# Shaping a minibinder against an archaeal phosphoesterase

The target is a phosphoesterase from Archaeoglobales, possibly one domain of a larger protein. Its site combines β-strands bearing nonpolar and charged side chains with loops rich in hydrophobic residues.

Target sequence: MKRILAVADTHLKEWNLPEKLIELMEGADFVVHAGDFESYKVYKKFSDYELYAVAGNSDDDKIKEELDEELVFEVEGVRFGLVHKGNFINQFHDLGYKAMELGVDVLVFGHLHRFVLEEVRGKLLVCPGSPTQPRMSVASCAEIAVDGSKVDVKYHVVQPLFCGMDVYEKLEGCG

Starting minibinder, 68 residues: GLSPAERQALFRRYLRLLERRQAQLQAATYRWDPKNGPAPSSRRFVELDRQVVGIVREIFRRFFGISQ

Co-folded model of the target and the binder:
């Protein structure tokens, strides 16, 4: 069995993660980050873990130089894809197609800052949310356990940081 | 538009639904397999989550005055 800690959209200038998230990351076999670390300093601290990561749209240029926008890897025979975002015009259908194009079973993505768990065209789509800048949600990450062909996804609240808004900078209902 | 009292009531309802979603998500582990898809309980879990998210999004649209 392999345990993956999936996280995204940390958007930090300094290394300041919730203690619960650090505990989950230390308890995992590896970490998956779907992009938007924001600062290179924070990305480098994440790289102290066994890390699979992609660049997001808000990442520093130095991050974008070091990371691809897409990544494929395999865990115990289950194929994983990692991207930052889709176009979201038709909800998650474009990400279902992306998973098919990449030849993966599970596609982890970010950008929305809220937890998503969907199945499209037989592909599992997971967004871990944001542990530091939630939108229409509470601060979260996802634990993905792979045991043979079986995939278990568990939602984790990592701090009591809530934002009821679709954009974190609109301050009504965030805190 | 909405009166201040109506906005406050709608926002409170919106927050309660988000808390319900959080509780539902925390209560279960989603079990899935590439060959067979989700376990029966996990299929129901996602369907219920979609229903709550749909209501949350509709309330959000009304709160910010966005019409269809």

All structures and outcomes here are computed predictions, with no measured affinities behind them. Each step changes the best design so far, called the incumbent, and is compared with it. Changed residues always belong to the binder.

## Step 1: Position 32

What does asparagine in place of Trp32 do in the binder's first strand?

Result: The variant underperforms badly in silico. Trp32 rests against target Asp105, Val106, Lys123, Leu124 and Val151, hydrogen-bonds to Glu119, and pairs backbones with Val151. With asparagine, the binder cannot be placed reliably, probably because a small amide cannot cover the same surface.

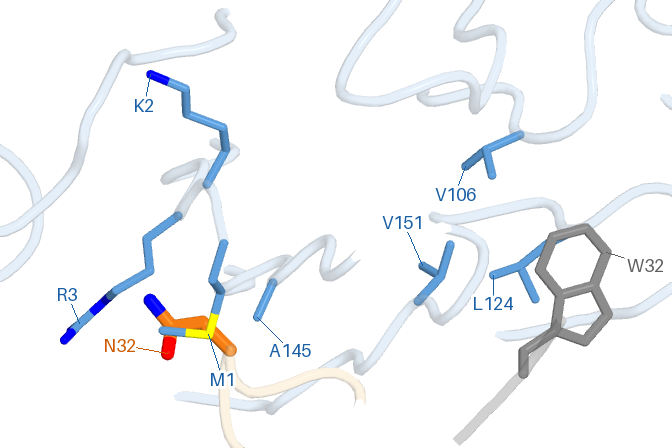
Asparagine (orange) in place of Trp32 (gray), overlaid on the incumbent's pose, with target residues in blue, including Val106, Leu124 and Val151. Here and below, any dashes link polar atoms that lie close in one sampled model; a bond that most other predictions lack is treated as absent in the text.

## Step 2: Positions 30 and 50

How does alanine in place of Tyr30 fare alongside lysine in place of Arg50?

Result: The pair greatly underperforms in silico. Tyr30, in the first strand, contacts target Leu117, Leu124 and Val153, while Arg50, in the second helix, forms a salt bridge with target Glu118. Alanine removes the ring and lysine keeps the charge, but the variant's docking is uncertain and neither change is isolated.

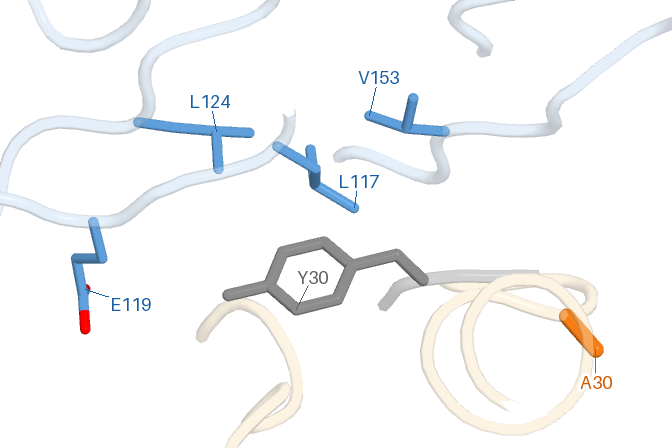
Alanine in place of Tyr30, overlaid on the incumbent's pose, with target Leu117, Glu119, Leu124 and Val153.

## Step 3: Position 18

What follows from glutamine in place of Leu18 in the first helix?

Result: It underperforms in silico. Leucine lies against target Met136 and Phe162, whereas glutamine touches Ser137 and hydrogen-bonds to the Met136 backbone. That bond seemingly does not repay the lost hydrophobic contact.

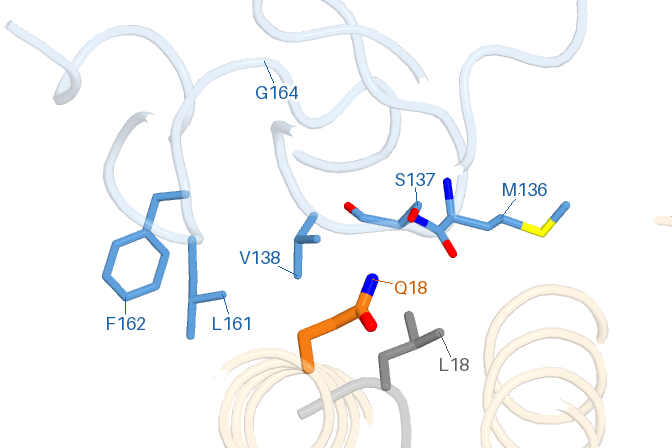
Glutamine in place of Leu18, with target Met136, Ser137 and Phe162.

## Step 4: Positions 29 and 37

What happens with tryptophan in place of Thr29 and tyrosine in place of Gly37?

Result: The variant roughly ties the incumbent in silico. Loop residue Thr29 touches target Asp152, and tryptophan also reaches Glu143, Ala145, Val153 and Lys154. In the second strand, Gly37 grazes target Glu119, while tyrosine finds no consistent partner. The binder shifts and loses contacts with target Phe115 and Phe162, perhaps cancelling any gain. Neither change is kept.

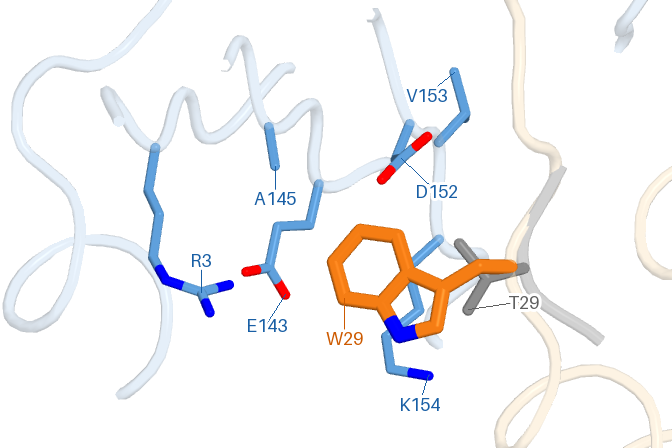
Tryptophan in place of Thr29, with target Glu143, Ala145, Asp152 and Lys154.

## Step 5: Position 30

How does valine in place of Tyr30 compare?

Result: In silico, it underperforms by a wide margin. No dependable model of the complex emerges. Valine generally suits strands, but is probably too short to span target Leu117 and Leu124 as tyrosine does.

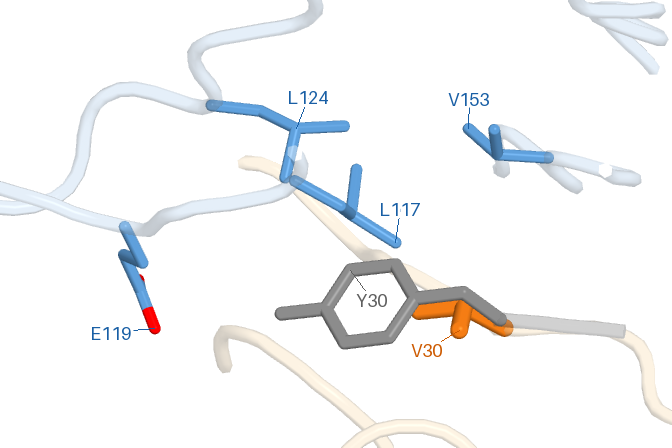
Valine in place of Tyr30, with target Leu117, Glu119, Leu124 and Val153.

## Step 6: Position 46

What does asparagine in place of Val46 do in the second helix?

Result: This change underperforms in silico. Valine sits against target Leu117, which asparagine hardly reaches. Although the binder's first helix gains contacts, a polar amide appears a poor neighbour for this leucine.

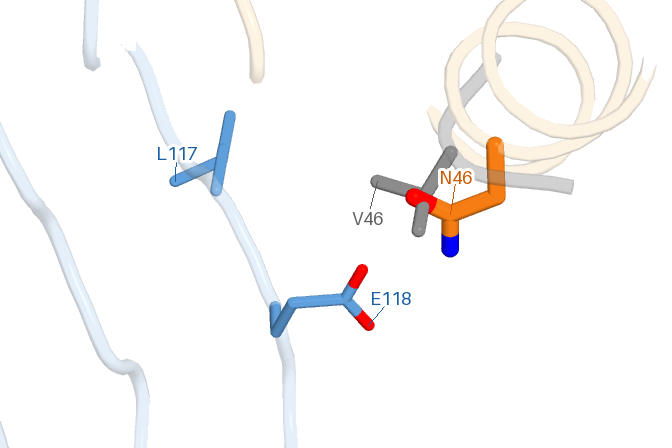
Asparagine in place of Val46, with target Leu117 and Glu118.

## Step 7: Position 15

How does methionine in place of Leu15 fare in the first helix?

Result: The designs come out about level in silico. Both side chains lean on target Phe162, consistent with their similar size and nonpolar character. Leucine stays.

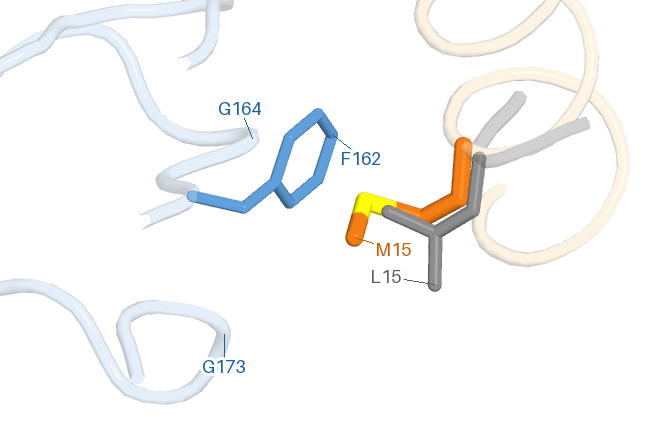
Methionine in place of Leu15, with target Phe162, Gly164 and Gly173.

## Step 8: Position 30

What comes of isoleucine in place of Tyr30?

Result: It underperforms severely in silico. Isoleucine retains contact with target Leu117 and the backbone hydrogen bond to Val153, but loses the packing against Leu124 and Val153 as the binder shifts. Strand pairing and hydrophobicity apparently cannot replace the ring's reach.

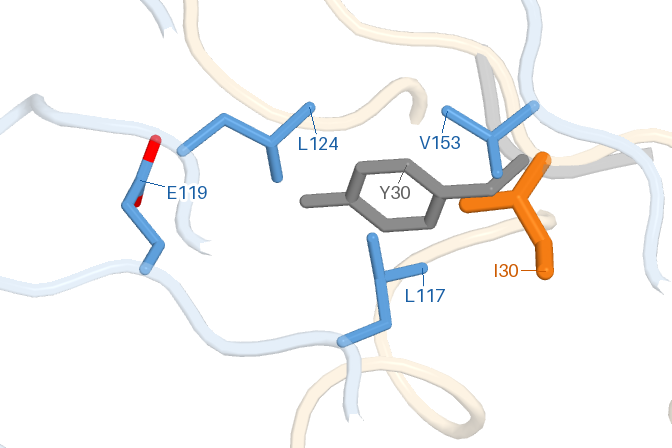
Isoleucine in place of Tyr30, with target Leu117, Glu119, Leu124 and Val153.

## Step 9: Position 32

What is the effect of valine in place of Trp32?

Result: The design underperforms heavily in silico. Its position on the target becomes uncertain. A small nonpolar residue thus suffers like the small polar one, suggesting that tryptophan's broad fit against target Val106, Leu124 and Val151 matters.

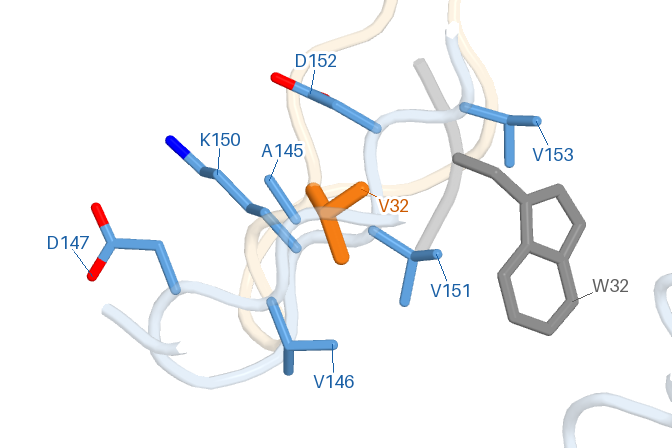
Valine in place of Trp32, overlaid on the incumbent's pose, with target Ala145, Val151 and Val153.

## Step 10: Positions 30 and 33

What happens with asparagine in place of Tyr30 and histidine in place of Asp33?

Result: Together they underperform sharply in silico. The changes remove the tyrosine ring and the first-strand aspartate that hydrogen-bonds to target Ser149, leaving no trustworthy docking. Earlier steps suggest that losing Tyr30 could suffice, but histidine's share is unknown.

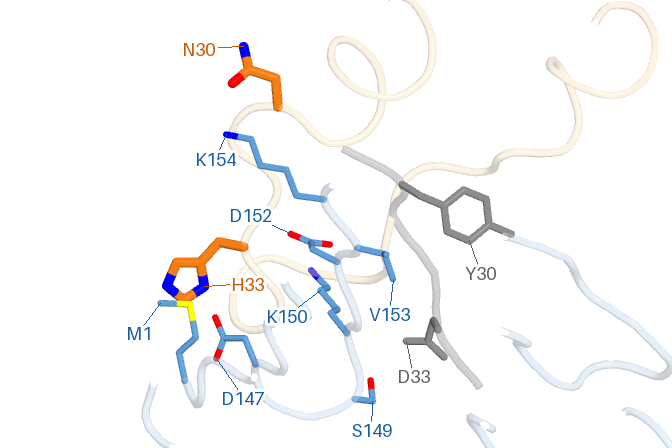
Asparagine in place of Tyr30 and histidine in place of Asp33, overlaid on the incumbent's pose, with target Ser149, Asp152 and Val153.

## Step 11: Position 45

How does tyrosine in place of Phe45 fare in the second helix?

Result: It outperforms in silico and becomes the incumbent. Phenylalanine only brushes target Leu117, while tyrosine settles against Phe115, Leu117 and Tyr155 and hydrogen-bonds to the Tyr155 backbone. The binder shifts, losing other contacts with target Phe115 and Phe162, and its Gln26 gains hydrogen bonds to target Lys154 and Val157. The added hydroxyl may stabilize this arrangement.

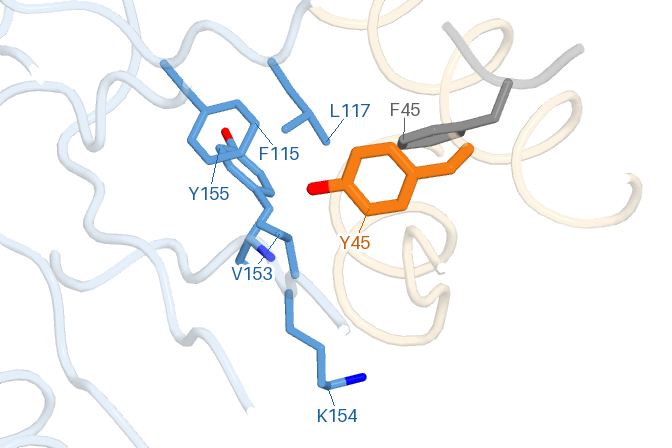
Tyrosine in place of Phe45, with target Phe115, Leu117 and Tyr155.

## Step 12: Position 30

With binder Tyr45 present, what does isoleucine in place of Tyr30 do?

Result: Again it greatly underperforms in silico. Contact with target Leu117 and backbone pairing with Val153 survive, but Leu124 is lost. The binder also moves, giving up hydrogen bonds to target Lys154.

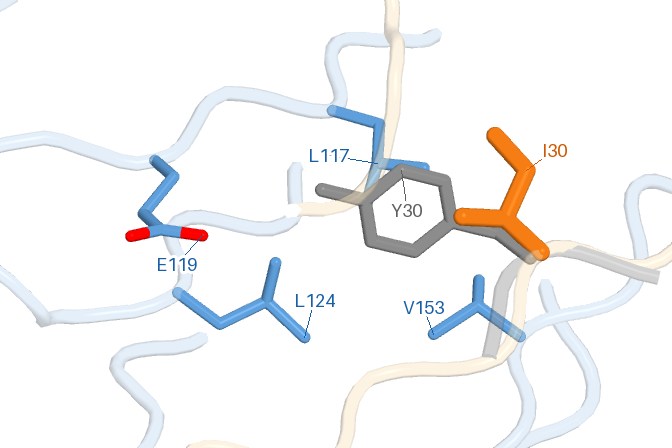
Isoleucine in place of Tyr30, with target Leu117, Glu119, Leu124 and Val153.

## Step 13: Position 30

How does methionine in place of Tyr30 compare?

Result: By a large margin, it underperforms in silico. Methionine likewise touches target Leu117 and pairs with Val153 while missing Leu124. A flexible chain seems a poor substitute for a flat ring here.

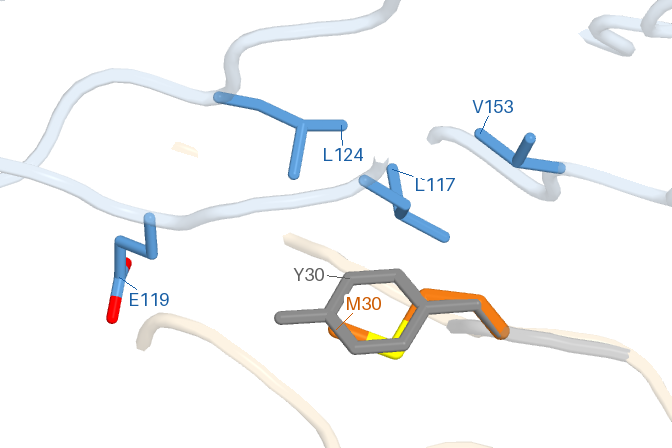
Methionine in place of Tyr30, with target Leu117, Glu119, Leu124 and Val153.

## Step 14: Positions 45 and 56

What comes of phenylalanine in place of Tyr45 and isoleucine in place of Val56, both in the second helix?

Result: The pair outperforms in silico, and both changes carry forward. Position 45 loses its hydrogen bond and again only skims target Leu117. Val56 touches target Ser137, whereas isoleucine just grazes Met136. As the binder shifts, its Tyr14 gains contacts with target Met136 and Cys163, but the contacts do not clearly explain the gain.

This incumbent differs from the start only by Ile56, which points to isoleucine as helpful. Whether restoring phenylalanine helps is unknown, since Tyr45 with Ile56 is untested.

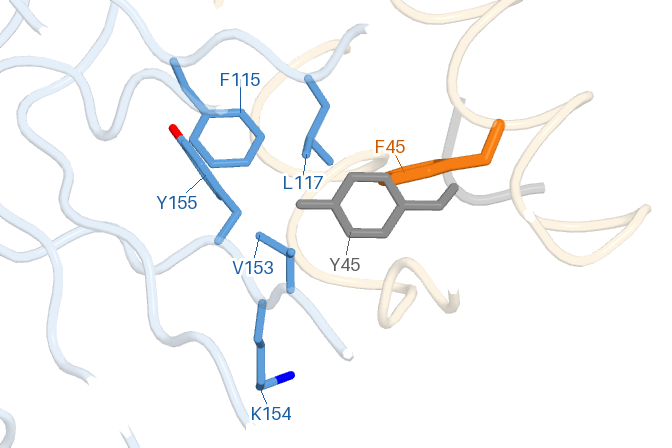
Phenylalanine in place of Tyr45, with target Phe115, Leu117 and Tyr155.

## Step 15: Position 22

What does leucine in place of Gln22 do in the first helix?

Result: Leucine outperforms in silico and is kept. It preserves glutamine's contacts with target Val138, Tyr155 and Val157 and adds Leu161. The binder resettles, bringing its Leu18 and Glu19 against that same leucine. This largely nonpolar patch probably accommodates a hydrocarbon more readily than an amide.

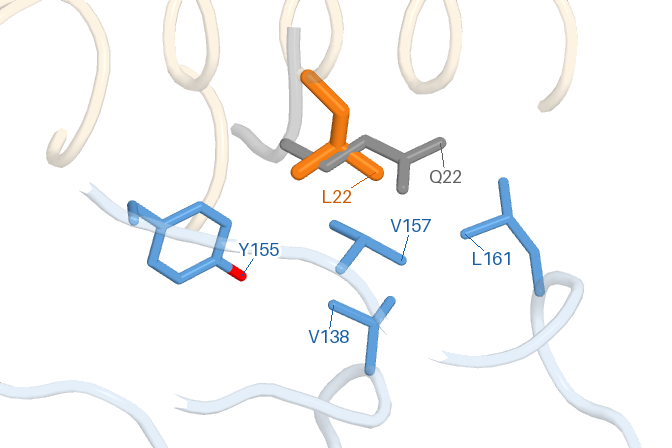
Leucine in place of Gln22, with target Val138, Tyr155, Val157 and Leu161.

## Step 16: Position 30

What is the effect of lysine in place of Tyr30?

Result: The variant underperforms badly in silico. Lysine forms a salt bridge with target Glu119 and keeps the Leu117 contact and Val153 pairing, but misses Leu124. The charge pair apparently cannot compensate for the missing ring.

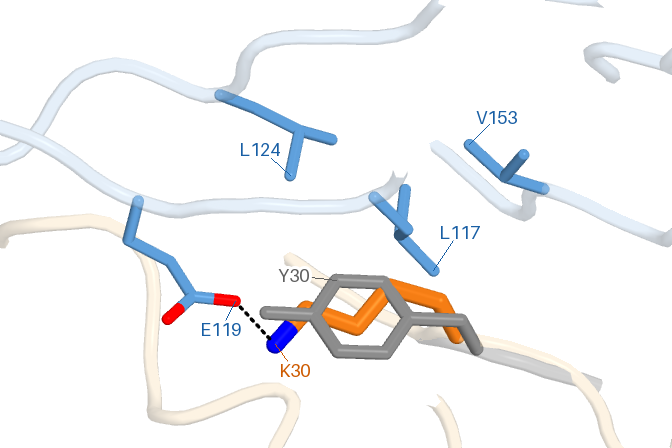
Lysine in place of Tyr30, with target Leu117, Glu119, Leu124 and Val153.

## The best design

The step 15 design is the overall best and far outperforms the start in silico. It carries leucine in place of Gln22 and isoleucine in place of Val56, and its interface is confidently predicted.

Final sequence: GLSPAERQALFRRYLRLLERRLAQLQAATYRWDPKNGPAPSSRRFVELDRQVVGIIREIFRRFFGISQ

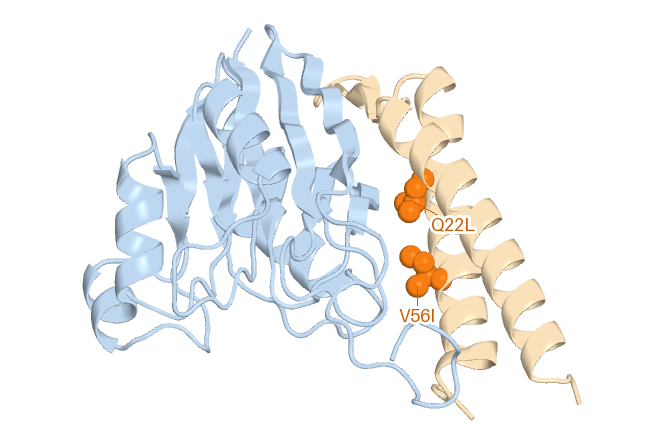
The final complex, with the target pale blue, the binder pale orange, and the changed side chains, Leu22 and Ile56, as orange spheres.

## What this target wants from a binder

Above all, the predictions favor a binder strand that pairs with target Val151 and Val153 and carries large aromatics: Tyr30 across target Leu117 and Leu124, and Trp32 against target Val106, Leu124 and Val151. Every tested replacement of either fares far worse.

On the helices, they favor mostly hydrophobic side chains: leucine at 22 facing target Val138, Tyr155, Val157 and Leu161, leucine at 18 and leucine or methionine at 15 beside target Phe162, valine at 46, and isoleucine at 56. Position 45 accepts phenylalanine or tyrosine, with tyrosine ahead when 56 is valine.

The predictions argue against small, aliphatic or lysine replacements at 30, small residues at 32, and polar amides at 18, 22 and 46. Here, a new hydrogen bond or salt bridge appears a poor trade for lost nonpolar packing.